# Interface mutations in a minibinder designed against TsaE

## The starting design

The starting design was an 88-residue minibinder with two helices joined by an acidic loop. Its target was the tRNA threonylcarbamoyladenosine biosynthesis protein TsaE from Gammaproteobacteria.

Target sequence: MKSILVNDEEQMYQFAKEYAQQLKPGQIIYLYGDLGAGKTTFVKGILKALGYTGNVKSPTYTLVESYEFDKFDIYHFDLYRLADPEELEWIGARDYFNQKDICFIEWPEKGKGFLPLNTTKVHIKYLAQGRQVDFY

Starting binder sequence: SKRSARRLVMKIFNKIFTAIRQGIRSAKKAVKKAFGVPDDDDDDGGDDEEGPPEFRAIMRFLNELFRELALANLALRNKALARVDRLQ

This is the structural model for those sequences.
Amino acid sequence: MKSILVNDEEQMYQFAKEYAQQLKPGQIIYLYGDLGAGKTTFVKGILKALGYTGNVKSPTYTLVESYEFDKFDIYHFDLYRLADPEELEWIGARDYFNQKDICFIEWPEKGKGFLPLNTTKVHIKYLAQGRQVDFY
Amino acid sequence: SKRSARRLVMKIFNKIFTAIRQGIRSAKKAVKKAFGVPDDDDDDGGDDEEGPPEFRAIMRFLNELFRELALANLALRNKALARVDRLQ
């Protein structure tokens, strides 16, 4: 497990840039942290670092947003408003979990039983000043 | 490209799913209002376990309707994907 301190949004973007360089095909990343901790900001930083220039839309109401790159897609899930984890089955979520495309999943605990288990994790914690980011 | 076409299909049918979900949520809200049940807008998953039998039956029906519409939408999406995959 690795940990860093992030004091502001700029430092979150710098961490995201470094993290993006180590992404692997088919990687599933769980994002933990309370409301406002920086999960969506981290994903925005990843997309920006990979050259995405459009608007990054929060997937809170759509459950998933997709972003096209040359060799793969990135899918960004937000399960905060998921009423029943079985809804993941009803949207065909398994088709997003493949050996090529990369998934970032906010609030993965809401989808328990319907998400991949072999994942990497990013946990963003509030501190008195700034954030601690644990990743493993 | 086939990859771009597949992505478009996935996006279209996700929009349809979202519309179904919102429609069911609106219907549940109307039923709660009709029975005088408080509506907090968030987690309605437990509402079909409390209240008068008629209210509970309607709420269970709406949950089943959501599931059936969502699964039908998924089946049509998969049919569309299969057609894209067969193109030269």

All structures and outcomes described here were computed, and none was tested experimentally.

Binder helix 1 made polar contacts at both ends. R3 and R7 formed salt bridges with target D73, while R21 paired with target E87. Between them, binder M10 lay against target Y96, N14 hydrogen-bonded to the backbone of target T62, and F17 rested on target L63 and I91. On helix 2, binder F66, R67, A70, L71 and L74 surrounded target W90, and R77 paired with target D95. In the loop, binder D42 formed a salt bridge with target R81.

Each mutant was made from, and compared with, the best design available at that point, termed the reference. All mutations were in the binder.

## M10Y, T18Y, L74Q and R77W

When M10Y, T18Y, L74Q and R77W were made, the binder was predicted to bind far worse. W77 lay against target I91 and G92 but lacked the arginine's salt bridge to target D95 and its backbone hydrogen bond. Q74 exchanged packing on target W90 and G92 for a hydrogen bond to the backbone of target E89. The new tyrosines both found partners, Y10 at target D95 and Y96, and Y18 at target Y61 and T62. The losses on helix 2 may have outweighed these additions.

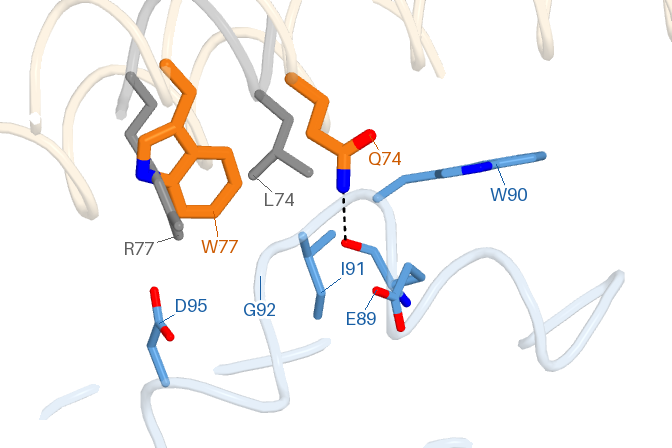
R77W and L74Q near target E89, W90, I91, G92 and D95, with old side chains in gray, new ones in orange and target residues in blue. Throughout, dashed lines are the polar contacts of just the one model drawn; the discussion ignores those that don't recur across predictions.

## F17H, R21Q, R67Q and L74Y

In this binder, F17H, R21Q, R67Q and L74Y greatly reduced predicted binding. H17 lost the phenylalanine's contact with target L63, and Q21 offered target E87 a hydrogen bond in place of a salt bridge. Q67 stayed on target W90, whereas Y74 left that ring and hydrogen-bonded to target D95. Poorer nonpolar coverage and the removal of two positive charges beside an acidic surface were both plausible causes.

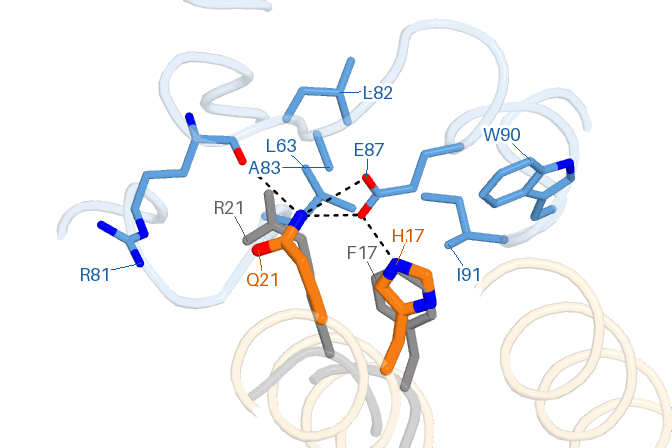
R21Q and F17H beside target L63, R81, A83, E87 and I91.

## R67I

The modelled result for R67I was impaired binding to the target. Isoleucine touched target W90 just as arginine had, although binder L74 lost contact with target G92. Touching the tryptophan was therefore apparently not enough. A long, positive side chain may better suit this acidic target helix, even though R67 had no salt bridge in the reference.

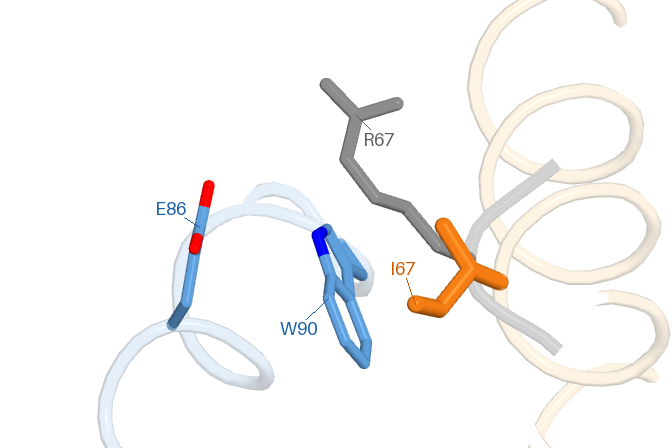
R67I with target E86 and W90.

## R25K

For R25K, the predicted outcome was essentially no change in affinity. Binder R25 sat close to the like charge of target R81. Lysine preserved that arrangement, so any repulsion presumably remained.

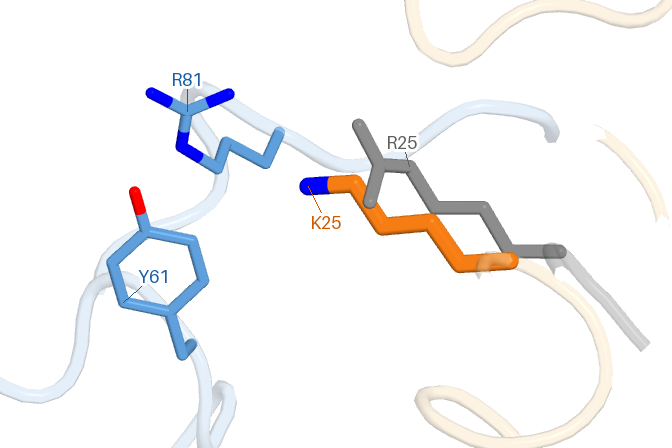
R25K near target Y61 and R81.

## P38D, P52S, A70S and A75K

The mutant carrying P38D, P52S, A70S and A75K was predicted to bind about as well as the reference. Binder positions 38, 52 and 75 had no persistent target contact before or after. S70 lay against target W90 as alanine had, suggesting that another small side chain could fit beside the ring.

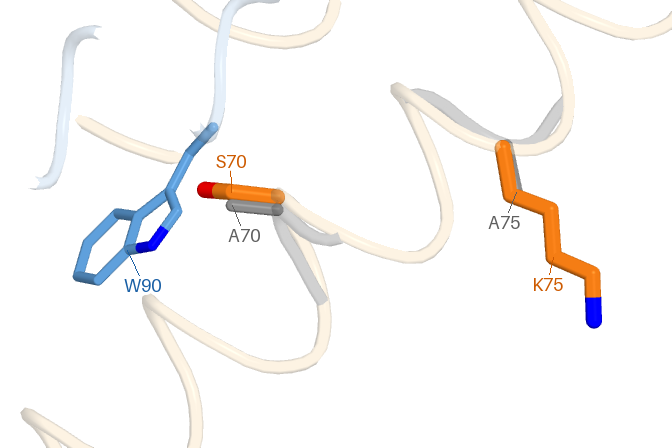
A70S and A75K with target W90.

## S4K

When S4K was introduced, computed binding stayed about the same. Although position 4 adjoined binder R3, neither serine nor lysine engaged the target consistently, so the added charge had no steady partner there.

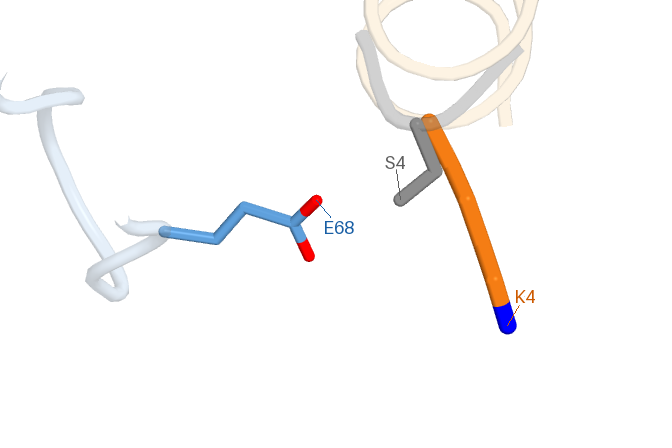
S4K shown with target E68.

## R7L, K11H, L74F and R77M

With R7L, K11H, L74F and R77M, the binder was expected to bind far worse. L7 touched target E68 and Y75 but could not keep the salt bridge to target D73. M77 likewise gave up the bridge to target D95 and only grazed target I91 and G92. F74 remained on target W90, and H11 made no lasting contact. Binder R6 picked up target D95, but this may have been too little to offset the loss of a charge pair on each helix.

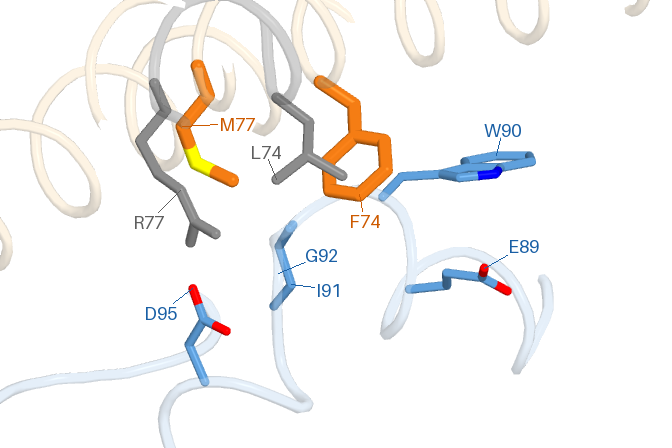
L74F and R77M beside target E89, W90, I91, G92 and D95.

## T18I

In this binder, T18I boosted predicted binding. Threonine had only brushed target Y61 and T62, whereas isoleucine packed against T62. The larger, nonpolar side chain probably fitted this target loop more closely. Elsewhere, binder M10 gained contact with target D95, and R77 gained a hydrogen bond to the backbone of target G92, which binder L74 no longer touched. The T18I mutant replaced the starting design as the reference.

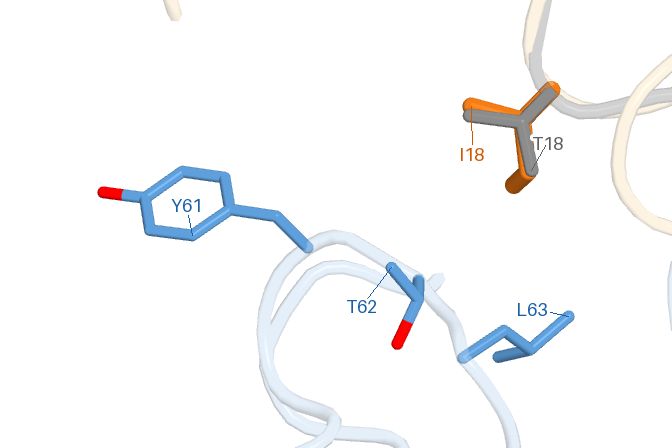
T18I beside target Y61, T62 and L63.

## R3M, F17L, R21L and R77I

Modelling of R3M, F17L, R21L and R77I indicated severely impaired binding. The mutant could not be placed reliably on the target, so its contacts were unknown. In the reference, binder R3 had hydrogen-bonded to the backbone of target F69 and D70, R21 and R77 had paired with target E87 and D95, and F17 had covered target L63, W90 and I91. Changing all four probably removed too much support at once.

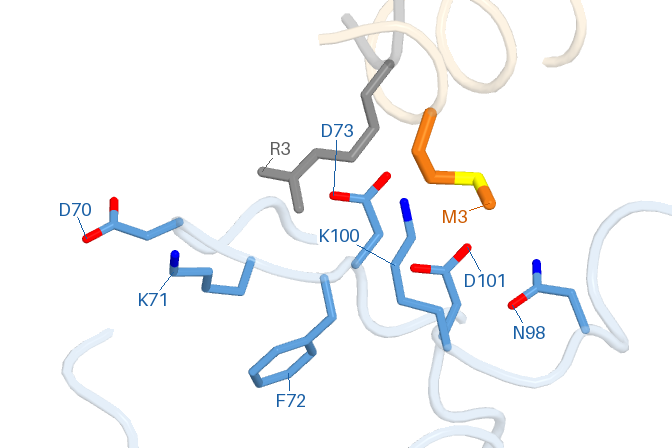
R3M, with the mutant laid onto the reference pose, near target D70, K71, F72, D73 and K100.

## R3P, D43P, R67K and R77I

For R3P, D43P, R67K and R77I, the prediction was a large loss of affinity. P3 lacked the arginine's hydrogen bonds to target F69 and D70. I77 touched target I91 but lost both the backbone hydrogen bonds and the salt bridge to target D95. K67 stayed on target W90, and P43 scarcely reached target R81. The missing polar contacts offered a likely explanation, although no single mutation could be blamed.

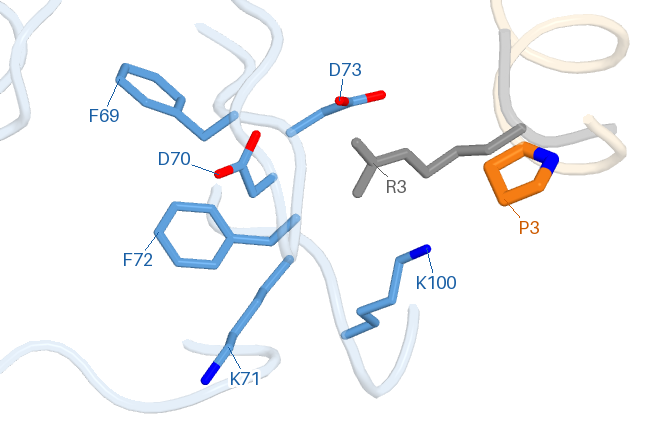
R3P beside target residues F69 to D73 and K100.

## R25E, D43W, L71V and L74W

Against the reference, the mutant with R25E, D43W, L71V and L74W was predicted to bind more weakly. E25 removed the like charge near target R81 without forming a salt bridge, and W43 reached target A83. V71 and W74 both kept contact with target W90, and W74 added a hydrogen bond to the backbone of target E89, while binder M10 lost contact with target D95. These changes did not clearly explain the decline.

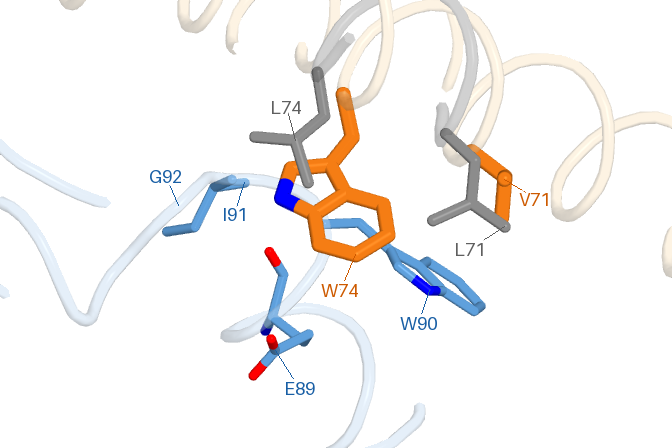
L74W and L71V with target E89, W90, I91 and G92.

## R3F, F17V, L71Y and R77N

When R3F, F17V, L71Y and R77N were introduced, predicted binding weakened sharply. Neither F3 nor N77 held a steady contact, V17 retained only target I91 from the patch that phenylalanine had covered, and Y71 stayed on target W90. The binder shifted, gaining some polar contacts but parting N14 from target T62 and L74 from target W90. The original side chains may together have held the helices in position.

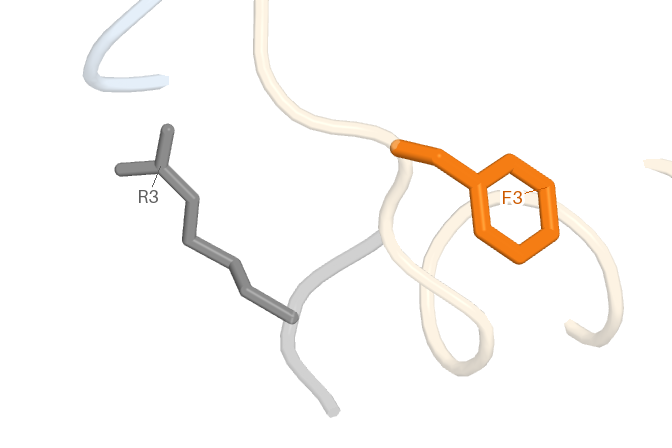
R3F, with the old binder laid onto the new pose and no target residue near enough to draw.

## I18T, R25F, F66Y and R77M

When I18T, R25F, F66Y and R77M were made, the binder was predicted to bind about equally well. M77 lost the arginine's polar contacts, but binder R6 took over the pairing with target D95. Y66 kept its packing and added a hydrogen bond to target E87, F25 met target A83, and T18 still touched target T62. Gains and losses may have cancelled. R77 was thus replaceable in this combination, and the reference, with I18, was retained.

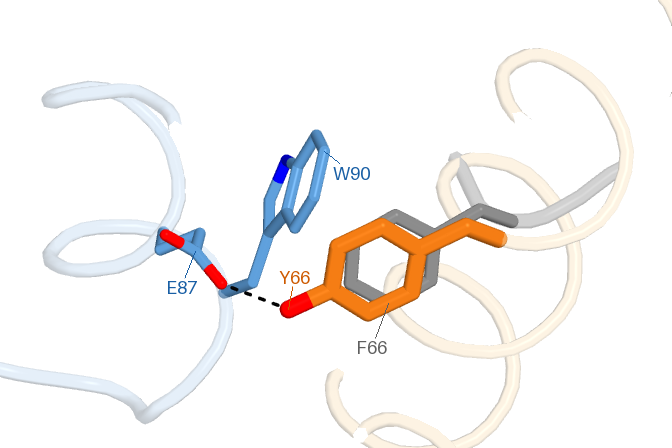
F66Y beside target E87 and W90.

## N14H, D43Q, D44P and L76E

In this binder, N14H, D43Q, D44P and L76E strengthened computed binding. H14 preserved the hydrogen bond to the backbone of target T62 and also packed against target V64, consistent with a ring that offers both a polar nitrogen and a flat face. P44 settled against target R81 and A83, while Q43 and E76 had no regular partners. Binder K11 also gained a salt bridge to target E68. The added packing may have helped, but its contribution was not isolated. All four mutations were carried into the new reference.

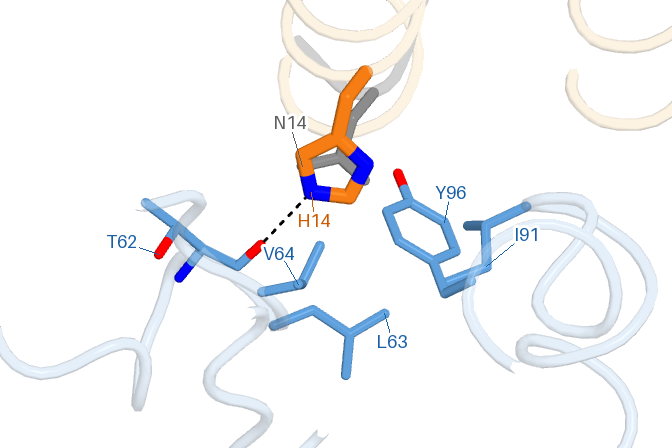
N14H among target T62, L63, V64, I91 and Y96.

## R3K, H14W, F17A and R77Y

The modelled result for R3K, H14W, F17A and R77Y was greatly impaired binding. No dependable bound arrangement emerged, leaving only the former contacts to interpret. Alanine probably could not reach target I91 as F17 had, and tyrosine could not reproduce the salt bridge to target D95. W14 may have crowded target T62 and V64, and K3 had fewer hydrogen-bond donors than arginine for the target backbone.

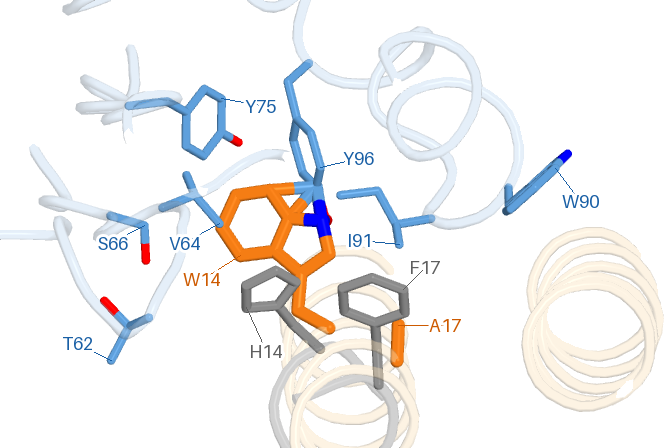
H14W and F17A with target T62, V64, W90, I91 and Y96.

## L8M, M10K, F66Y and R77F

For L8M, M10K, F66Y and R77F, predicted affinity was roughly unchanged. F77 rested on target G92 and surrendered the salt bridge to target D95, which paired instead with binder K10 and R6. K10 also hydrogen-bonded to target Y75, and Y66 to target E87, while M8 stayed out of the interface. These polar contacts may jointly have compensated for R77. The R6 bridge seemed insufficient alone, since it had also appeared in mutants that fared far worse.

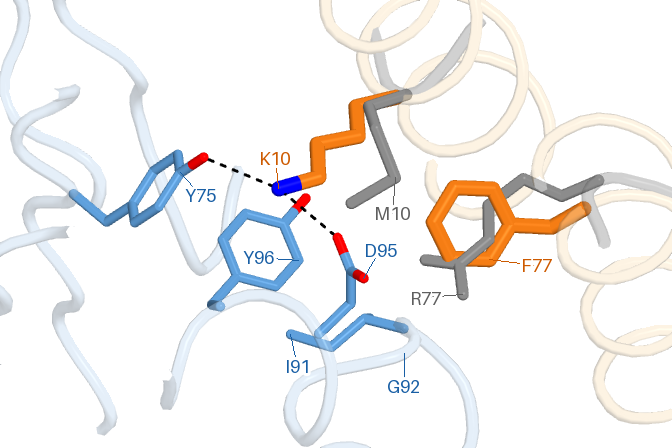
M10K and R77F near target Y75, G92, D95 and Y96.

## M10K, R25F, D41E and F61E

Relative to the reference, the mutant with M10K, R25F, D41E and F61E was predicted to bind more tightly. F25 gave up a hydrogen bond to the backbone of target R81, but removed the like charge and packed against target A83. K10 lay on target Y96 as methionine had, E41 kept a hydrogen bond from its backbone to target R81, and E61 made no stable contact. Binder H14 and F17 also broadened their packing. Relief of repulsion may have contributed, although R25F had earlier appeared in a combination with no net gain. This mutant became the reference.

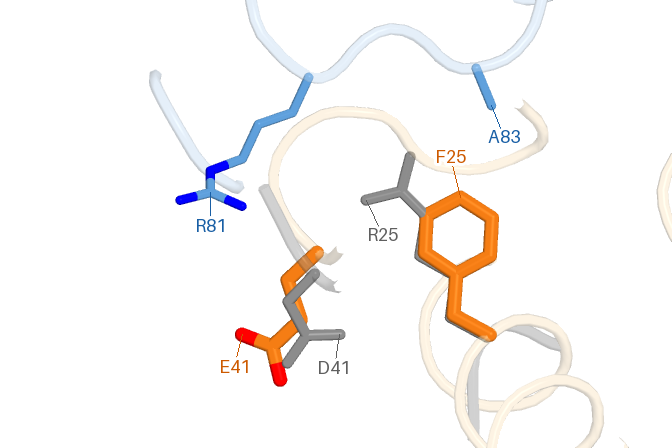
R25F and D41E beside target R81 and A83.

## S4N, A5L, D39V and F55E

When S4N, A5L, D39V and F55E were introduced, binding was expected to remain about the same. None of these positions engaged the target steadily in either design. The binder loop exchanged some packing for hydrogen bonds to target Y80 and R81, apparently with little net effect, and the mutations were not kept.

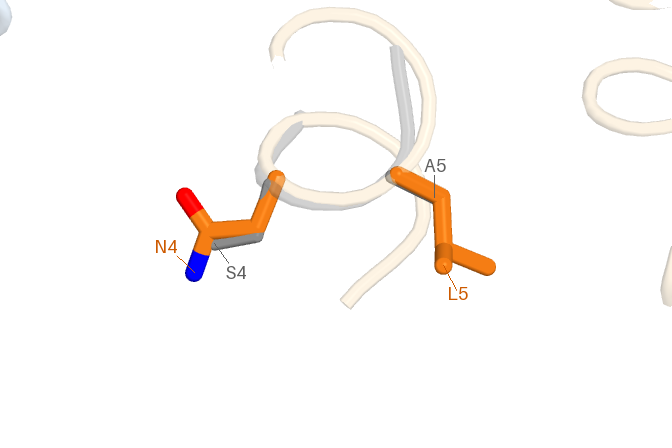
S4N and A5L, with no target residue close enough to be shown.

## The final design

The best design carried M10K, N14H, T18I, R25F, D41E, D43Q, D44P, F61E and L76E. It was predicted to bind far better than the starting design, and its interface was modelled with confidence.

Final binder sequence: SKRSARRLVKKIFHKIFIAIRQGIFSAKKAVKKAFGVPDDEDQPGGDDEEGPPEFRAIMRELNELFRELALANLAERNKALARVDRLQ

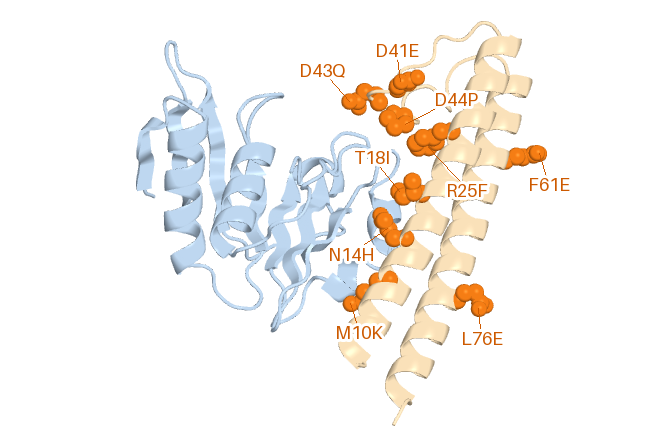
The whole final complex, with the target in pale blue, the binder in pale orange and side chains that differ from the start as orange spheres.

## What the predictions favored against TsaE

Along binder helix 1, the predictions favored a largely nonpolar center flanked by positive charges. F17 covered target L63, W90 and I91, H14 combined a backbone hydrogen bond with packing, and I18 met target T62. T18I was the only gain traced to a single mutation. On one side, binder R3, R7 and K11 engaged the backbone and acidic groups of target E68 to D73. On the other, binder R21 paired with target E87. Either methionine or lysine at binder position 10 could lie against target Y96.

Near target R81 and A83, the favored design placed an uncharged aromatic residue at binder position 25, an acidic one at 42 and proline at 44. On helix 2, it enclosed target W90 with aromatic F66, long and positive R67, a small residue at 70, and leucines at 71 and 74. Target D95 had a positive partner in every design that held its ground, usually binder R77. That arginine was replaced without predicted cost only when other salt bridges to target D95 and the F66Y mutation were both present.

The predictions argued against R67I, and against removing several interface arginines together. Every combination that altered binder R3, R7, F17, R21, L71 or L74 also fared worse, including those with larger aromatic residues beside target W90. These positions appeared best left intact, although none was tested alone.